# Side-chain swaps in a nanobody against glutaredoxin-2

The target was mitochondrial glutaredoxin-2 from Bdelloidea.

Target sequence: MRVCRGKNAFYPFDGFLPIQLKKPFHSDTTKMPSAAEHIQELIHQYPVVVFSKSTCPYCRTAKKLLSKYNLEDKYYVLELNELSNTDEYQDELKNLTDDRTVPRIFIGGKCIGDEEDLENLEKQGDLTVLLKKHKAIEDL

Starting nanobody, numbered sequentially along the chain: QVQLQESGGGLVQAGGSLRLSCAASGSIFGKNPAGWYRQAPGKQREFVAISMANRTLVAGSVKGRFTISRDNAKNTVYLQMNSLEPEDTAVYYCNVHYNGENYWGQGTQVTVSA

Predicted structure:
Amino acid sequence: MRVCRGKNAFYPFDGFLPIQLKKPFHSDTTKMPSAAEHIQELIHQYPVVVFSKSTCPYCRTAKKLLSKYNLEDKYYVLELNELSNTDEYQDELKNLTDDRTVPRIFIGGKCIGDEEDLENLEKQGDLTVLLKKHKAIEDL
Amino acid sequence: QVQLQESGGGLVQAGGSLRLSCAASGSIFGKNPAGWYRQAPGKQREFVAISMANRTLVAGSVKGRFTISRDNAKNTVYLQMNSLEPEDTAVYYCNVHYNGENYWGQGTQVTVSA
């Protein structure tokens, strides 16, 4: 089973002083990767985010499993195969999670893995708990 | 069923401005993510801008020139395009995301002449 090894379990600066003048990332500032910014905005705006390819059977299975939870506006799916820079998105997913493959599933801003990881959380009853923790579903 | 209709495209000189509109056949926009993508001839669709419940985001290539907004009373999403360049020539598509599904309009042509 693949498990996400989040590279950013800590933020880039765990030091005592803020490094406000120069950030440590080394991008050419006028060409900041739109994929990286887009991914970060999505995973922080929505309790559940799936990066998907609509032609991938595992992606369909993951989305079908999540559909049981009536997530409504708490749930965002980005279909990477509909974008011209698919590889840019997958490269950024690899940077964040050590895995560029889809589906890549985030709950509460943290990667939980792929379809198999989602199924395991569901079987253990942990998926409902995690969804409630991040307010993707109501406590009823 | 969700139906999206883009309008406001056309021919414009470099340095000019256009405002695209996307109207929906229902109250789909609300707090649902809605945005704009574009497809230049011979290329696949690329992200341009998205309006989310609490934030907007524009692609780096158009930051400072394009602005996305919405008017929920009119069930409409807008793309204001300023300082247009020939490289902005494309078919622009409206998109809304609802409950795991993406819905697309038919597109509107924007042509920027030198």

Every structure and binding outcome here was predicted by computation, and nothing was measured.

## Variant 1: R55I

The short version for R55I: likely worse binding than the starting design. In the binder's CDR2 loop, R55 had formed a salt bridge with target E41 and rested against target Q45. Isoleucine cannot pair with a charge, which may explain the loss, though the variant could not be placed reliably on the target. The starting design remained the current lead.

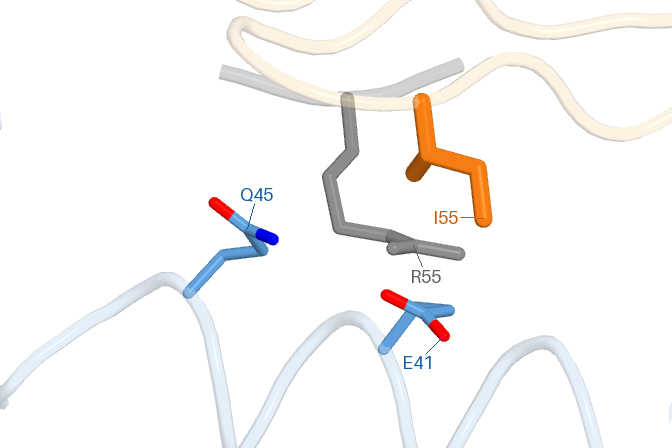
R55I beside target E41 and Q45, with the old side chain in gray, the new one in orange and target residues in blue. Dashes in these pictures mark polar contacts in a single prediction; the discussion ignores those that don't recur across predictions.

## Variant 2: A53R and V58S

Introducing A53R and V58S into CDR2 increased the binder's predicted affinity. A53 had only grazed target Y46, whereas R53 lay against it, hydrogen-bonded to it through the binder's backbone, and also bonded to the backbone of target Q45. Position 58 made no lasting contact before or after. Elsewhere, binder K63 gained a salt bridge with target E37, and binder N99 settled against target E72. Neither swap was tested alone, so the credit could not be divided. Both entered the current lead.

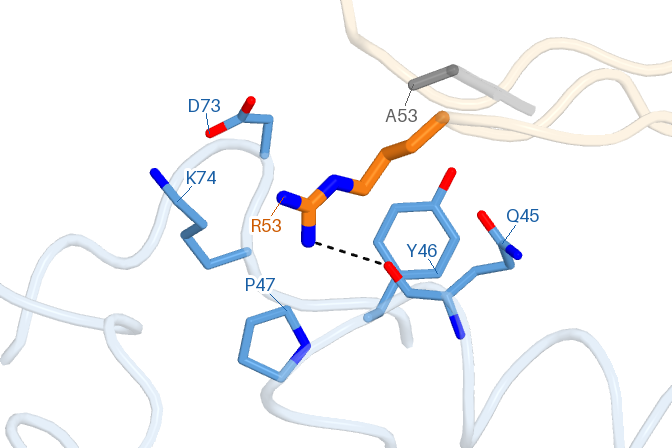
A53R among target Q45, Y46, P47, D73 and K74.

## Variant 3: K31R

K31R was neutral for predicted binding. In CDR1, K31 had leaned on target D73 and formed a salt bridge with it. Arginine kept the charge pairing without the packing, apparently an even trade, and the swap was not kept.

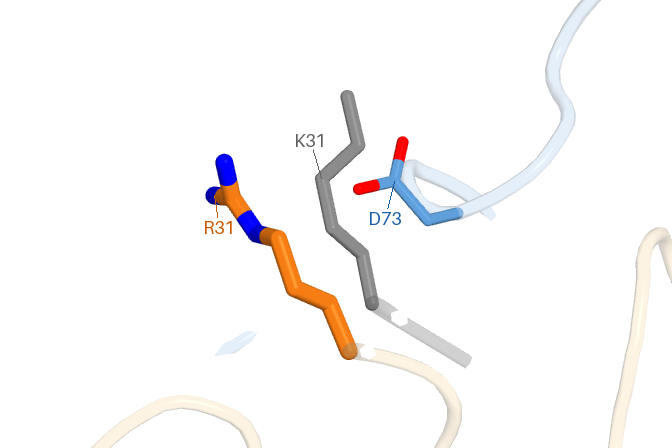
K31R next to target D73.

## Variant 4: P33I and R53N

The call for P33I with R53N: predicted binding was sharply down. P33 in CDR1 had nestled against target Y46 and Y76, while binder R53 had engaged target Q45 and Y46. No trustworthy complex emerged. Trading a compact, rigid proline for branched isoleucine may have spoiled the fit against the tyrosines, but its effect could not be separated from that of R53N.

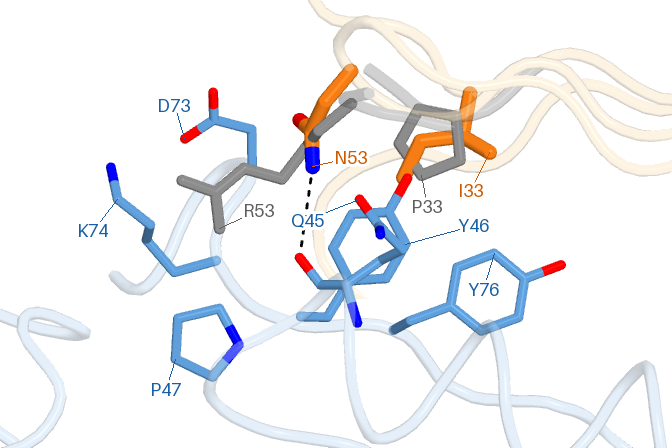
P33I and R53N with nearby target residues, including Q45, Y46 and Y76.

## Variant 5: R53Y and R55H

The short version for R53Y with R55H: likely much worse binding. In the current lead, these two CDR2 arginines together covered target Q45 and Y46. Stiffer rings may have fitted that surface poorly, although the variant's placement was too uncertain to show this or to single out either swap.

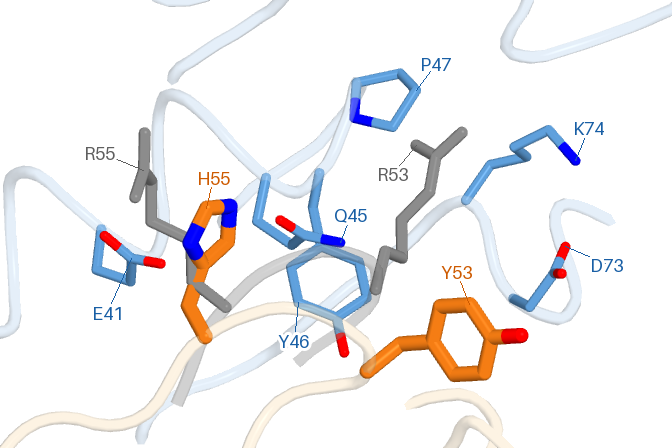
R53Y and R55H near target residues including E41, Q45 and Y46.

## Variant 6: A59L

Introducing A59L decreased the binder's modelled affinity. A59 in CDR2 had merely brushed target S34, and the variant had no dependable docking position. Leucine may have been too bulky there, but so faint a contact did not explain the result.

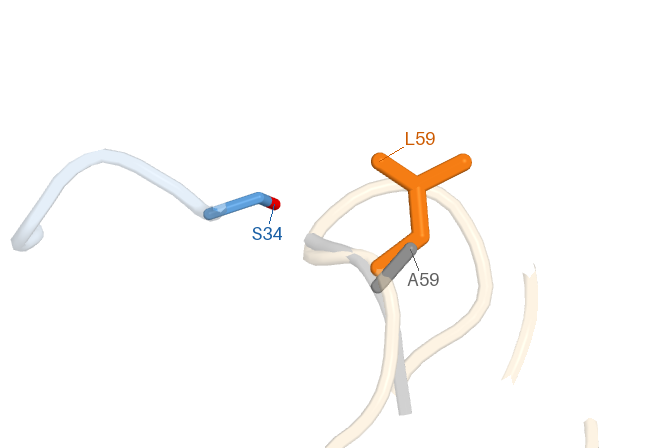
A59L near target S34, with the variant laid onto the earlier design's pose.

## Variant 7: N99Y

N99Y was strongly unfavorable for predicted binding. N99 in CDR3 had sat against target E72 and hydrogen-bonded to its backbone through both main chain and side chain. The variant yielded no convincing complex. A short amide suits exposed loop backbone, and tyrosine probably could not reproduce that close geometry.

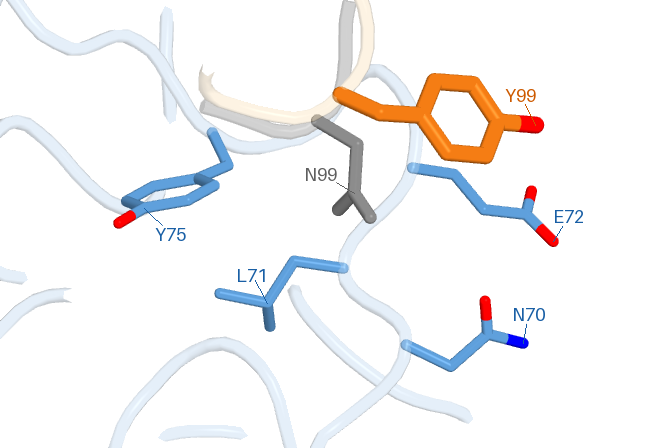
N99Y beside target N70, L71, E72 and Y75.

## Variant 8: L57H

The call for L57H: computed binding was far down. L57 in CDR2 had lain along a target helix, touching E37, H38 and E41. Although these residues are polar, their side-chain carbons offer a surface that leucine can cover. The flatter, more polar histidine presumably matched it badly, but there was no reliable model to check.

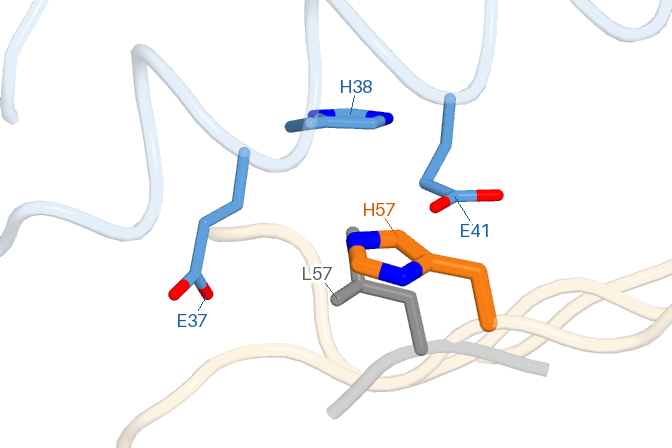
L57H against target E37, H38 and E41.

## Variant 9: N32R and R53Q

The short version for N32R with R53Q: likely no change in binding. N32 in CDR1 had skimmed target D73, and R32 found no consistent partner. Binder Q53 only grazed target Q45 and Y46, and the salt bridge from binder K31 to target D73 disappeared. The contacts did not explain why these losses were tolerated, but the result suggested that R53 was not indispensable. The current lead stayed as it was.

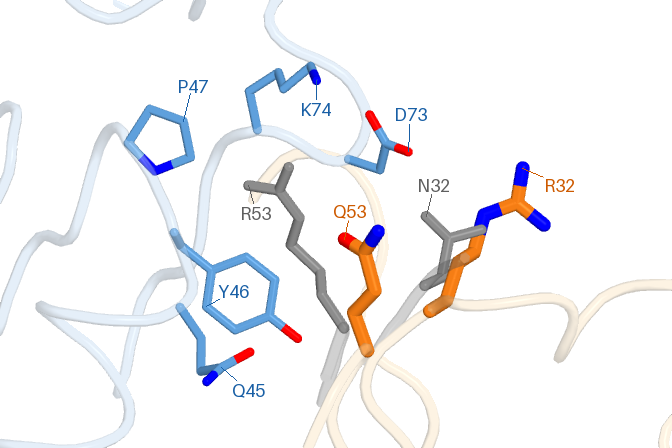
N32R and R53Q with target residues including Q45, Y46 and D73.

## Variant 10: N32H

Introducing N32H left the expected affinity about unchanged. Histidine rested against target D73 more fully than asparagine had, while binder K31 again lost its salt bridge there. The effects may have cancelled, or both may have been minor. The swap was not carried forward.

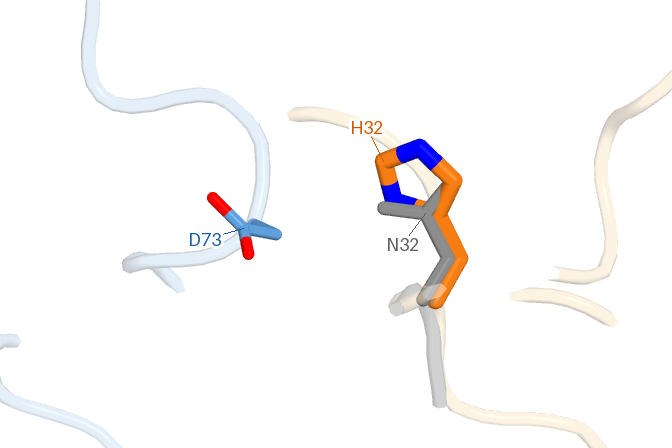
N32H beside target D73.

## Variant 11: N99L

N99L was highly unfavorable for modelled binding, and its position on the target could not be established. Leucine is close to asparagine in size but cannot make the side-chain hydrogen bond to the backbone of target E72. Together with N99Y, this pointed to the missing amide, beyond any problem of bulk.

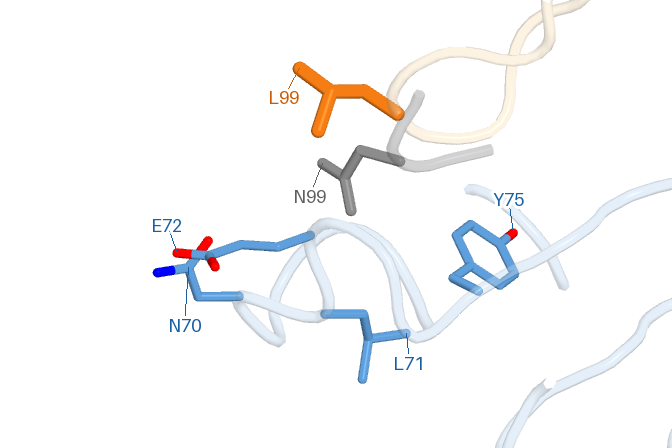
N99L near target N70, L71, E72 and Y75.

## Variant 12: N54G and G100V

The call for N54G with G100V: predicted binding was steeply down. The backbone of N54 in CDR2 had bonded to target Q45, and G100 in CDR3 had lightly touched target Y75 and V77. No credible complex formed in the model. Adding a glycine can loosen a loop and replacing one can strain or crowd it, so either swap could have been responsible.

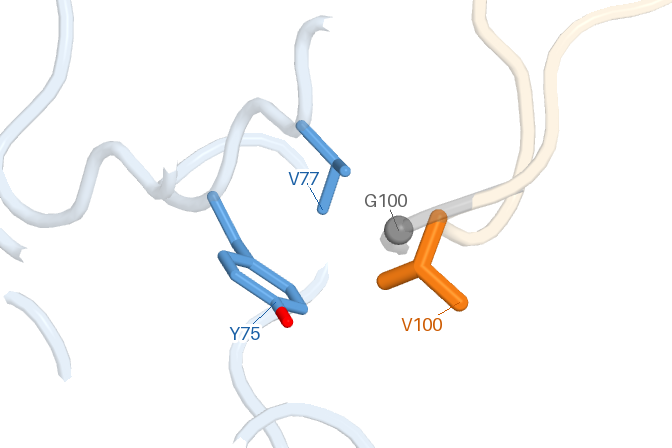
G100V beside target Y75 and V77.

## Variant 13: N54S

The short version for N54S: likely better binding. Serine preserved the backbone hydrogen bond to target Q45 and added another through its side chain. Neighbouring binder R53 also gained a backbone bond to that glutamine. The small hydroxyl group seemed to suit the short distance better than the amide had. N54S joined A53R and V58S in the current lead.

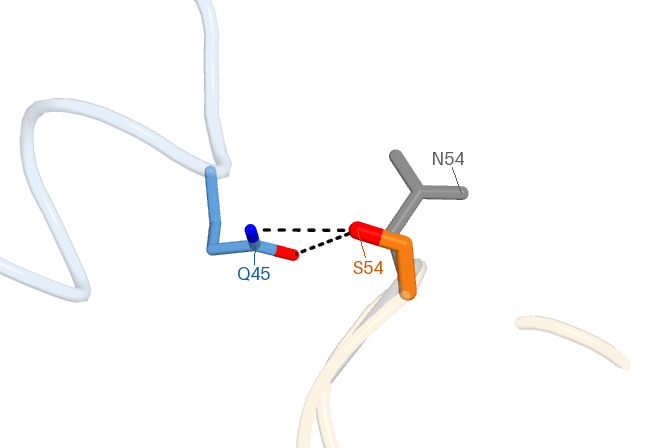
N54S next to target Q45.

## Variant 14: H97Q

Introducing H97Q greatly increased the predicted affinity. H97 in CDR3 had rested on Y76 in a target strand and bonded to the backbone of target V77. Glutamine retained both contacts and also packed against V77. Binder framework residue Y37 gained a hydrogen bond to target Y76, binder Y98 came against target E72, and binder K31 exchanged its salt bridge with target D73 for packing. The flexible amide may have let the surrounding surface seat more snugly. H97Q was added to the current lead.

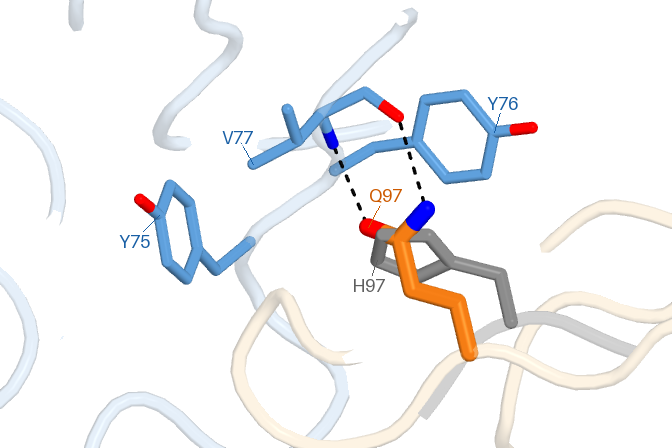
H97Q alongside target Y75, Y76 and V77.

## Variant 15: R55S

R55S was unfavorable for computed binding. Arginine's salt bridge with target E41 and packing against target Q45 gave way to hydrogen bonds with both. Binder R53 gained a bond to the backbone of target D73 and binder N99 met target N70, but binder Y37 lost its bond to target Y76. As with R55I, the long, positive side chain appeared hard to replace, and the swap was dropped.

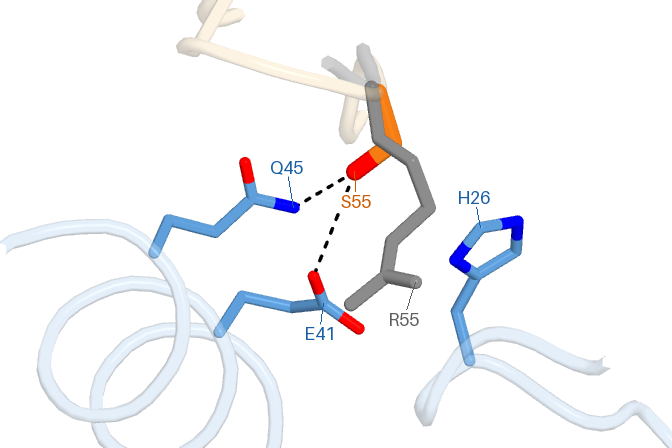
R55S with target H26, E41 and Q45.

## Variant 16: R53P and R55S

The call for R53P with R55S: predicted binding was far down. S55 again made hydrogen bonds to target E41 and Q45 in place of the salt bridge. Binder P53 lay against target Q45 and Y46 but lacked arginine's backbone bonds to them. Since R55S alone had cost less, proline probably added to the damage, as it has no backbone NH and restricts the loop's shape.

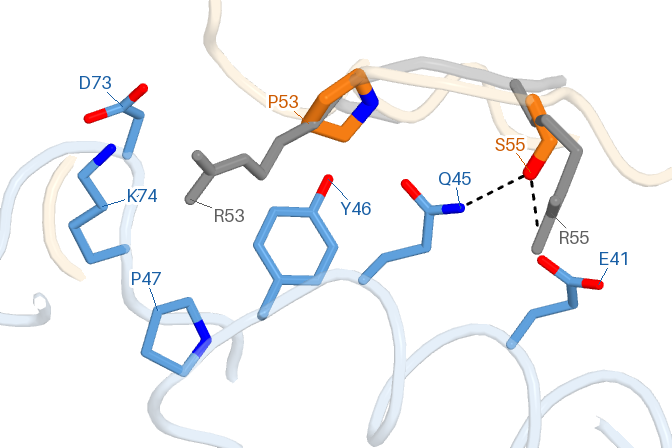
R53P and R55S among target residues including E41, Q45 and Y46.

## The final design

The best design was variant 14, carrying A53R, N54S, V58S and H97Q. It was predicted to bind far better than the start, with a confidently modelled interface.

Final sequence: QVQLQESGGGLVQAGGSLRLSCAASGSIFGKNPAGWYRQAPGKQREFVAISMRSRTLSAGSVKGRFTISRDNAKNTVYLQMNSLEPEDTAVYYCNVQYNGENYWGQGTQVTVSA

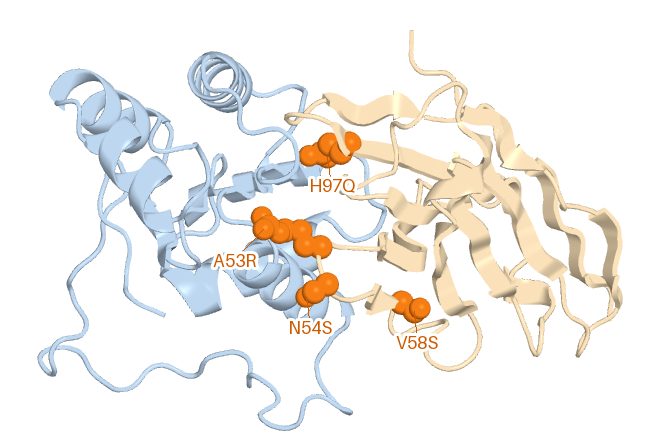
The whole final complex, with the target in pale blue, the binder in pale orange and the side chains changed from the start as orange spheres.

## What this target wanted from a binder

The predictions favored well-placed, uncharged polar side chains: binder Q97 for the backbone of target V77, binder N99 for the backbone of target L71 and E72, and binder S54 for target Q45. They also favored a long, positive R55 opposite target E41 and a nonpolar L57 along the same helix. Binder P33, I50 and M52 covered target Y46 and Y76, supported by framework contacts, though none was tested alone.

At binder position 53, a backbone able to hydrogen-bond appeared useful, while glutamine was tolerated alongside N32R. The salt bridge to target D73 looked dispensable. The predictions argued against removing the charge at binder position 55, placing histidine at 57, leucine at 59 or proline at 53, and replacing the amide at 99 with an aromatic or aliphatic side chain.